Side-chain replacements in an antibody designed against PqqD

Our target was coenzyme PQQ synthesis protein D, or PqqD, from Lactobacillaceae: MKRRKKNKQADLITDAELKIMVYKKNPEAHYTVKEGIVTIEKDEDHPIQNFFRKLHFKIPAKSYLELDQYGSFVFLAIDGHTSVYQIGQRLAEQFSEADEYRYSRLIMYLNQIANVNHLVERVK

We began with this antibody Fv: VH: EVQLVQSGAEVKKPGESLKISCKGSGYNSRFLWVGWVRQMPGKGLEWMGDINLDSGKTYYSEKFKVQVTISADKSISTAYLQWSSLKASDTAMYYCARQSVRIPGTLEYWGQGTLVTVSS VL: DIVMTQTPLSLSVTPGQPASISCRSSQSLSELFNFRWLHWYLQKPGQSPQLLIYEVSNLVEGVPDRFSGSGSGTDFTLKISRVEAEDVGVYYCMQAWGSSYTFGQGTKVEIK

The two are predicted to dock like this:
């Protein structure tokens, strides 16, 4: 073995991997964009039950997750062919305070929206 | 279990060089950020900088970036802090600390400290 | 570098009484990616520092629930509802928002 699968460590991504890591949006993710801010719309529990609850009131049966301006920028940049490394560079160009020197924050965010919120998925 | 073991106490004279070490053990030590923290006698903690043990990439506090060099040898899971010319004002306790894998930016694991004394 | 300013620098507390420590940053610590980049450490006498609270308000496992953290923007607070002898030490806030991390000056908590 020349290059061992050391990058198999679950929560760590190498610099080389950052340059080839690509995500795509889950086509079933529902969101709206207003002035560059993404709001994720998620139906509560079962579709039938949530449908009837939505008819009763304006908000209650639907859950909303508003991404901040940095998360919104990243989410909108996810297109199935732009690497995480490139996304981090673009983020820093747009928002100097969001420079991802270590990429740790960006990777944590991507894991959250991929594996917990199911909004995106990693493309090989 | 993650552990950070630092090299022993040092007594030096001004103008001498010094390199102290922080060796990690445990599963993920090779791919984590290891930082150095200074504590002058009777004073608070000062973050000096850190290094990625895999890539060798470093970040420094502005205060320390021309005063010290942070390096690593990933083959032995060891980070280093070194001075080319010590000053009496470098007398302090030096801790290494490793970031959490789950919560980036937190210093979850700490070494026992290395006391450096610089005096004539 | 972001300056973190703690007040008070020293507390002498009667056992069982509350304690409150303030931490102020020189610039707002935005919730980048909806995460909070302010943490608290405790250094007990003669020991290395240890992480106490992460992301403003989350207690590290094993930390008693008499500890709490709050705040946003530039102003953050750590509270101990009833100080006990084991709580003696120096408390530090730390920002991990920027490329360089920064500790506050520390707040020494003693029992009187």
């Amino acid at each position: 073995m020349k290059r061992r699968k050391k990058n198999k460590q679950a929560d760590l991504i190498t610099d080389a991997e950052l340059k080839i890591m690509v995500y795509k949006k889950n086509p079933e993710a529902h969101y709206t964009v207003k002035e560059g801010i993404v709001t994720i719309e998620k139906d509560e529990d079962h579709p039938i039950q949530n449908f009837f609850r939505k008819l009763h009131f304006k908000i209650p049966a639907k859950s909303y997750l508003e991404l901040d301006q940095y998360g919104s920028f990243v989410f909108l940049a996810i297109d199935g062919h732009t690497s995480v490394y490139q996304i981090g560079q673009r983020l820093a160009e747009q928002f100097s305070e969001a420079d991802e020197y270590r990429y740790s924050r960006l990777i944590m965010y991507l894991n959250q929206i991929a594996n917990v919120n199911h909004l995106v998925e990693r493309v090989k | 279990e993650v552990q950070l073991v630092q090299s022993g106490a040092e007594v030096k004279k001004p103008g001498e060089s010094l390199k102290i070490s922080c060796k990690g053990s445990g599963y993920n030590s090779r791919f984590l950020w290891v930082g150095w923290v200074r504590q002058m006698p009777g004073k608070g903690l000062e973050w000096m900088g850190d290094i990625n043990l895999d890539s060798g990439k470093t970040y420094y506090s502005e205060k320390f970036k021309v005063q010290v060099t942070i390096s690593a040898d990933k083959s032995i899971s060891t980070a280093y802090l070194q001075w080319s010319s010590l000053k009496a004002s470098d007398t302090a306790m030096y801790y290494c600390a490793r970031q959490s894998v789950r919560i980036p930016g937190t210093l979850e694991y700490w070494g026992q400290g290395t006391l450096v004394t610089v005096s004539s | 570098d972001i300056v973190m300013t703690q007040t008070p620098l020293s507390l002498s507390v009667t056992p069982g009484q509350p304690a409150s420590i303030s931490c102020r940053s020189s610039q707002s610590l935005s919730e980048l990616f909806n995460f909070r980049w302010l943490h608290w450490y405790l250094q007990k006498p003669g020991q290395s520092p240890q992480l106490l609270i992460y992301e403003v308000s989350n207690l590290v496992e094993g930390v008693p629930d008499r500890f709490s953290g709050s705040g946003s923007g530039t102003d953050f607070t750590l509270k101990i509802s009833r100080v006990e002898a084991e709580d003696v030490g120096v408390y530090y806030c730390m920002q991990a928002w920027g490329s360089s991390y920064t500790f506050g000056q520390g707040t020494k908590v003693e029992i009187k």

The site combined the target's N-terminal stretch around L12, a helical surface including Y70, V74, L91 and S104 through Y109, and the loop from S96 to R102. Every structure and verdict here came from computation, and none was checked by experiment. I'll mark antibody residues as heavy or light, numbered sequentially along each chain, and all other residues are the target's. Each candidate was compared with the parent, meaning the best design up to that point.

The first candidate carried light F35W, in CDR-L1, where the phenylalanine rested against target M108. Predicted binding was weaker, and we kept the parent. The complex could not be placed reliably, so we can only suspect that the larger indole ring lacked room.

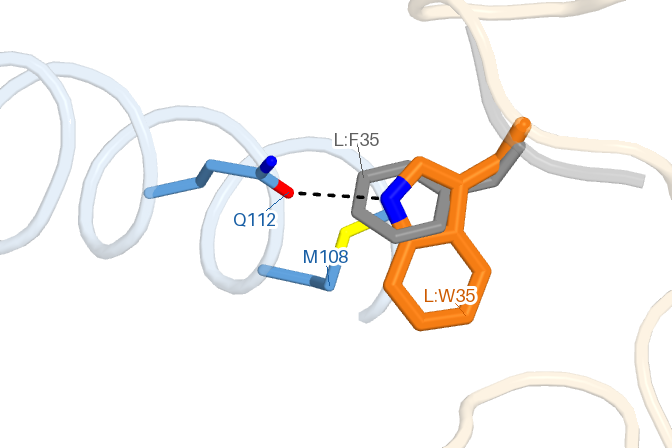
Light F35W near target M108 and Q112, with the old side chain gray, the new one orange and target residues blue. The close-ups each come from a single predicted structure, whose polar contacts are dashed; the discussion ignores those that don't recur across predictions.

In the same loop came light L32I, replacing a leucine that touched target Y70, A98 and R105. This was predicted to be helpful, and the candidate became the parent. Isoleucine kept Y70 and A98 but lost R105. Its branch near the backbone may have steadied the loop, though the contacts alone did not explain the gain.

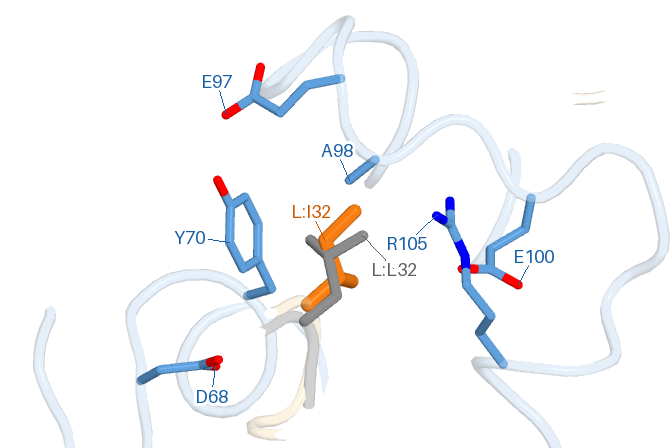
Light L32I among target Y70, E97, A98 and R105.

Next, heavy P104Y was paired with light Y101L. The proline, in CDR-H3, lay against target S104 and M108, while the tyrosine, in CDR-L3, pressed on target R102 and hydrogen-bonded to it. The pair was predicted to be very harmful and was dropped. No dependable pose emerged. Crowding in the heavy loop or lost support for R102 could have been responsible, and we could not separate the two.

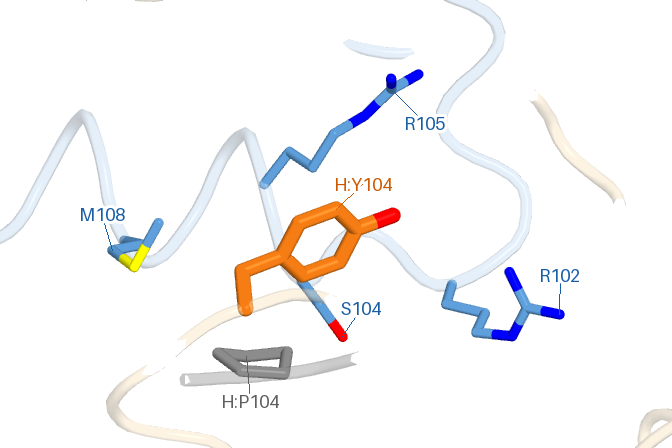
Heavy P104Y beside target R102, S104, R105 and M108.

Now consider light F33V. This CDR-L1 phenylalanine sat among target Y70, G71, V74, L91, R105, L106 and Y109, with its backbone hydrogen-bonded to D68. The candidate was a far poorer predicted binder, so the parent stayed. Its position on the target was uncertain. Valine is hydrophobic too, but it was probably too short to fill this pocket between the helices.

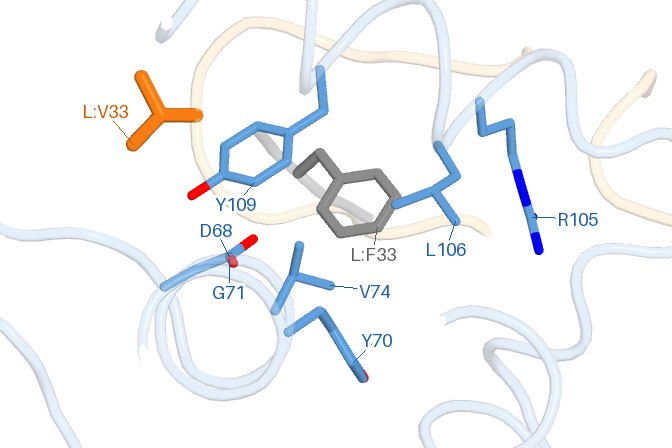
Light F33V laid onto the parent's pose, with target D68, Y70, V74, L106 and Y109.

Light F33S put a small polar side chain in place of that same pocket-bound ring. Predicted binding was again much weaker, and the replacement was discarded. Here too the model found no convincing pose, presumably because serine offered almost no nonpolar surface to bury.

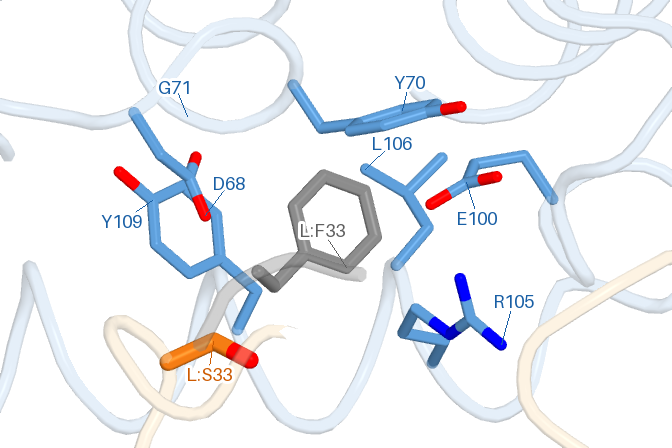
Light F33S with target D68, Y70, G71, L106 and Y109.

The following candidate combined heavy F31L with light F35S. The heavy phenylalanine, in CDR-H1, had no consistent partner, and the light one touched target M108 and Y109. Together the replacements were predicted to be beneficial, and both entered the parent. Heavy L31 reached target S104 and I107, while light S35 only grazed M108. Elsewhere, heavy P104 gained R105, light N34 gained a hydrogen bond to the D68 backbone, and light I32 lost A98. The leucine's new packing was a plausible reason, but neither replacement was tested alone.

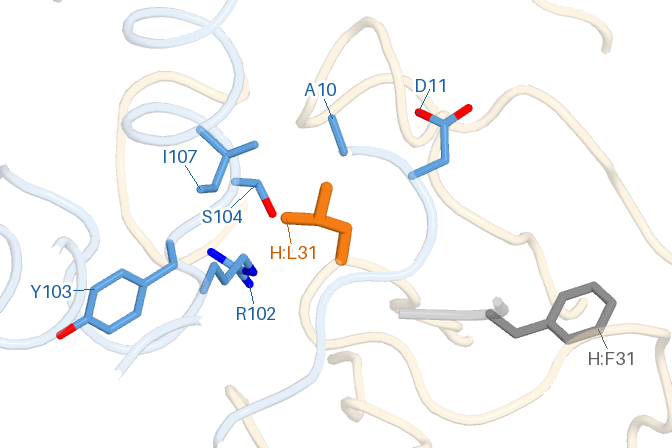
Heavy F31L near target D11, S104 and I107, with the old binder laid onto the new pose.

Then came light Y101D, exchanging the tyrosine that held target R102 for an acid. This was predicted to be strongly deleterious and was not kept. The aspartate hydrogen-bonded to the target's own Y101 and ended up near the like charge of E100. The pose shifted, and R102 lost both its salt bridge to heavy D50 and its packing with heavy W33 and Y59. Losing the ring, perhaps compounded by repulsion, seemed to undo the whole arrangement around that arginine.

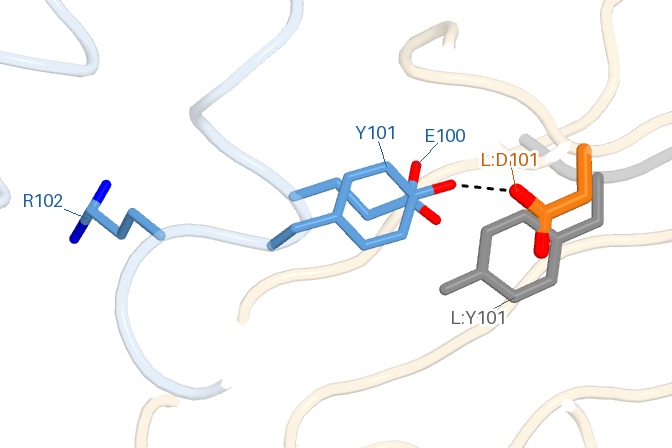
Light Y101D with target E100, Y101 and R102.

Another candidate joined heavy D54E to light Y101P. The CDR-H2 aspartate had only brushed target D15, whereas the tyrosine, as we saw, held R102. Predicted binding was far weaker, leaving the parent in place. Neither new residue made a lasting contact, the antibody moved, and heavy V101 came away from target D11. Loss of the tyrosine was the likelier cause, given the previous result, although the glutamate may have contributed.

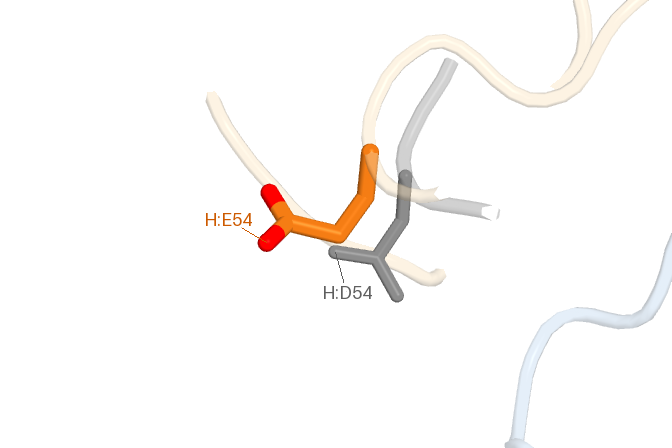
Heavy D54E, with the old binder laid onto the new pose and no target residue close enough to draw.

With light F33L we returned to the phenylalanine between the target's helices, this time substituting a fairly large aliphatic group. It made a much poorer predicted binder and was set aside. Leucine preserved the backbone bond to D68 and touched Y70, R105, L106 and Y109, but no longer reached G71, V74 or L91. Heavy P104 also lost R105, and new contacts from heavy N28 to L12 and heavy R30 to I13 did not compensate. Together with valine and serine, this suggested that the pocket needed the ring's full reach.

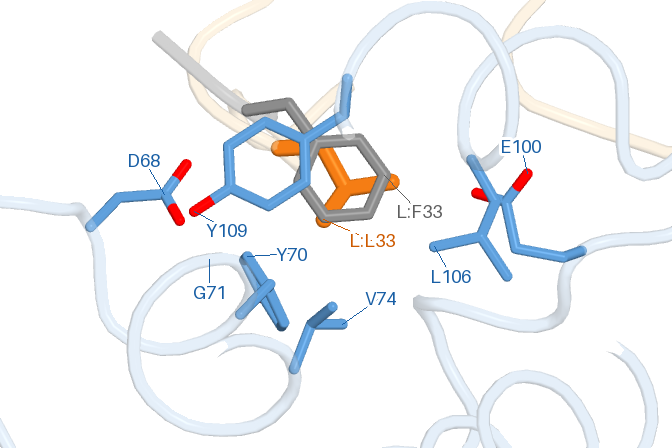
Light F33L among target Y70, G71, V74, L106 and Y109.

Heavy Q99E placed a charge in CDR-H3, where glutamine made only glancing contact with target R102. The replacement was predicted to be neutral, and the parent was retained. Glutamate did form a salt bridge with R102. That arginine already had heavy D50 as a partner, however, and the extra attraction may only have repaid the cost of stripping water from another charge.

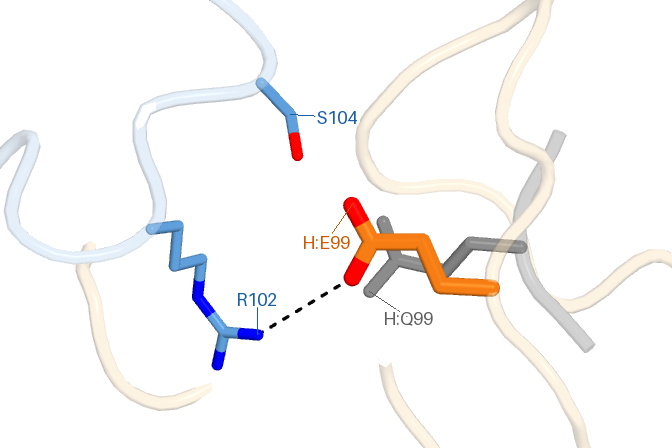
Heavy Q99E beside target R102 and S104.

In CDR-L3, light G98R added a long, positive side chain where glycine had scarcely met target R102. Predicted binding was stronger, and this became the parent. The arginine lay along target E97 and hydrogen-bonded to the backbone of S96. Heavy K57 also gained a bond to the backbone of target Y101, while heavy V101 lost D11. The arginine probably helped by extending the interface onto an acidic loop that suited its charge.

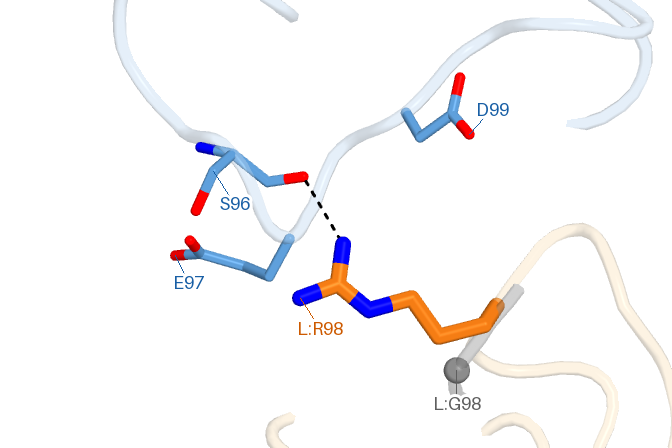
Light G98R with target S96, E97 and D99.

Heavy R30L and heavy Y59M arrived together. The arginine had leaned on target L12 and T14, and the tyrosine on target Y101. The combination was predicted to be harmless, but offered no clear gain and was not carried forward. Leucine kept only L12, while methionine touched both Y101 and R102 of the target. Heavy W33 picked up target Y101, and light S99 bonded to the backbone of target D99. The gains and losses may simply have balanced.

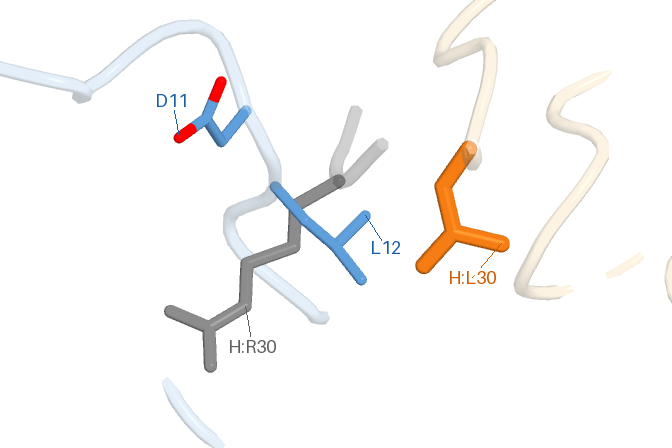
Heavy R30L near target D11 and L12, with the old binder laid onto the new pose.

We then had heavy L31M with heavy P104T. In this parent the leucine contacted target I13 and I107, and the proline covered S104, R105 and M108. The pair was predicted to be highly deleterious, and we stayed with the parent. Methionine found no stable partner, threonine lost M108, and heavy K57 lost its bond to target Y101. Both positions gave up hydrophobic packing, so either could have driven the decline.

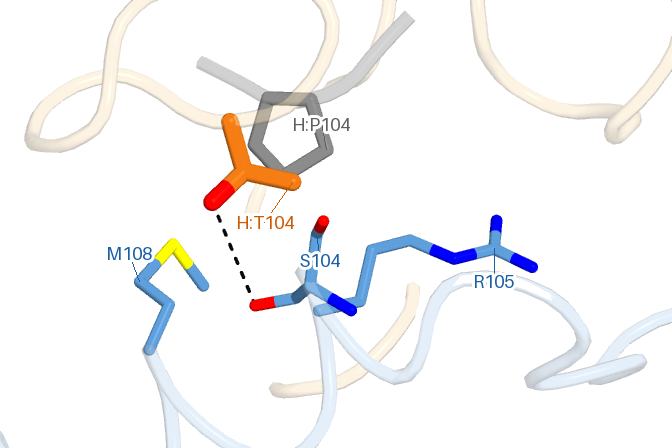
Heavy P104T against target S104, R105 and M108.

Heavy S29L enlarged a CDR-H1 serine that had no regular contact with the target. Predicted binding was essentially unchanged, and the serine stayed. Leucine did not engage the target either, although heavy V101 regained D11. The added hydrophobic surface apparently had nothing to settle against.

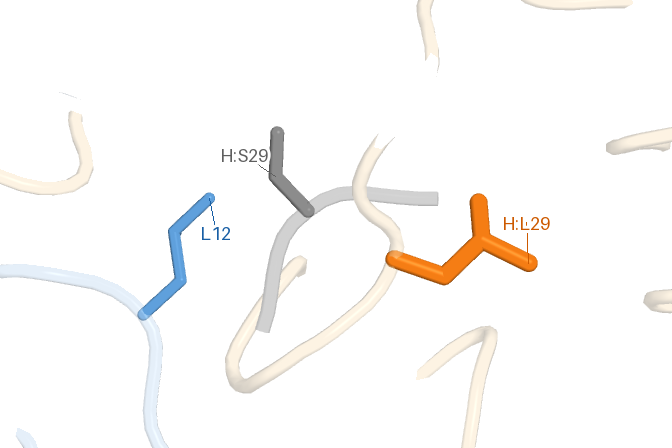
Heavy S29L with target L12.

Heavy P104D put an acid in place of the proline that lay across target S104, R105 and M108. This was a far poorer predicted binder and was rejected. Aspartate made a hydrogen bond to S104 and a salt bridge to R105, yet M108 was lost, the pose shifted, and heavy K57 no longer bonded to target Y101. Proline's rigidity and nonpolar ring were probably worth more than those polar bonds, a reading consistent with the paired candidates carrying tyrosine or threonine here.

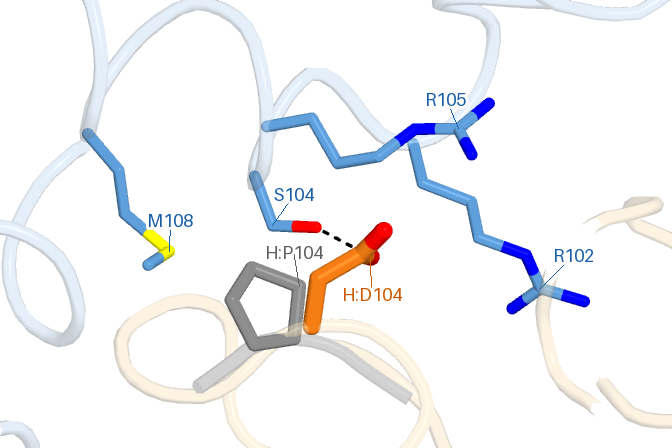
Heavy P104D with target R102, S104, R105 and M108.

The best design overall therefore carried heavy F31L and light L32I, F35S and G98R. It was a far better predicted binder than the starting antibody, and its interface was modelled with confidence.

Here is its sequence: VH: EVQLVQSGAEVKKPGESLKISCKGSGYNSRLLWVGWVRQMPGKGLEWMGDINLDSGKTYYSEKFKVQVTISADKSISTAYLQWSSLKASDTAMYYCARQSVRIPGTLEYWGQGTLVTVSS VL: DIVMTQTPLSLSVTPGQPASISCRSSQSLSEIFNSRWLHWYLQKPGQSPQLLIYEVSNLVEGVPDRFSGSGSGTDFTLKISRVEAEDVGVYYCMQAWRSSYTFGQGTKVEIK

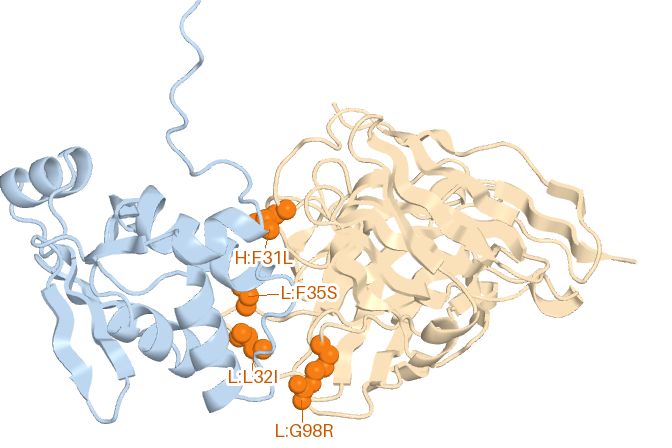
The whole final complex, with the target pale blue, the binder pale orange and side chains that differ from the start as orange spheres.

So what did this target want? The predictions favored an aromatic ring at light 33 to fill the helical pocket, a proline at heavy 104 against S104, R105 and M108, and a tyrosine at light 101 holding R102 alongside heavy W33 and heavy D50. Around that core, they favored isoleucine at light 32, arginine at light 98 beside the acidic loop, and, as a pair, leucine at heavy 31 near I107 with a small serine at light 35. They argued against shrinking light F33, giving up light Y101 or heavy P104, or putting tryptophan at light 35. Adding acids near the target's arginines brought no predicted gain even when a salt bridge formed, and was costly where it displaced a well-packed ring.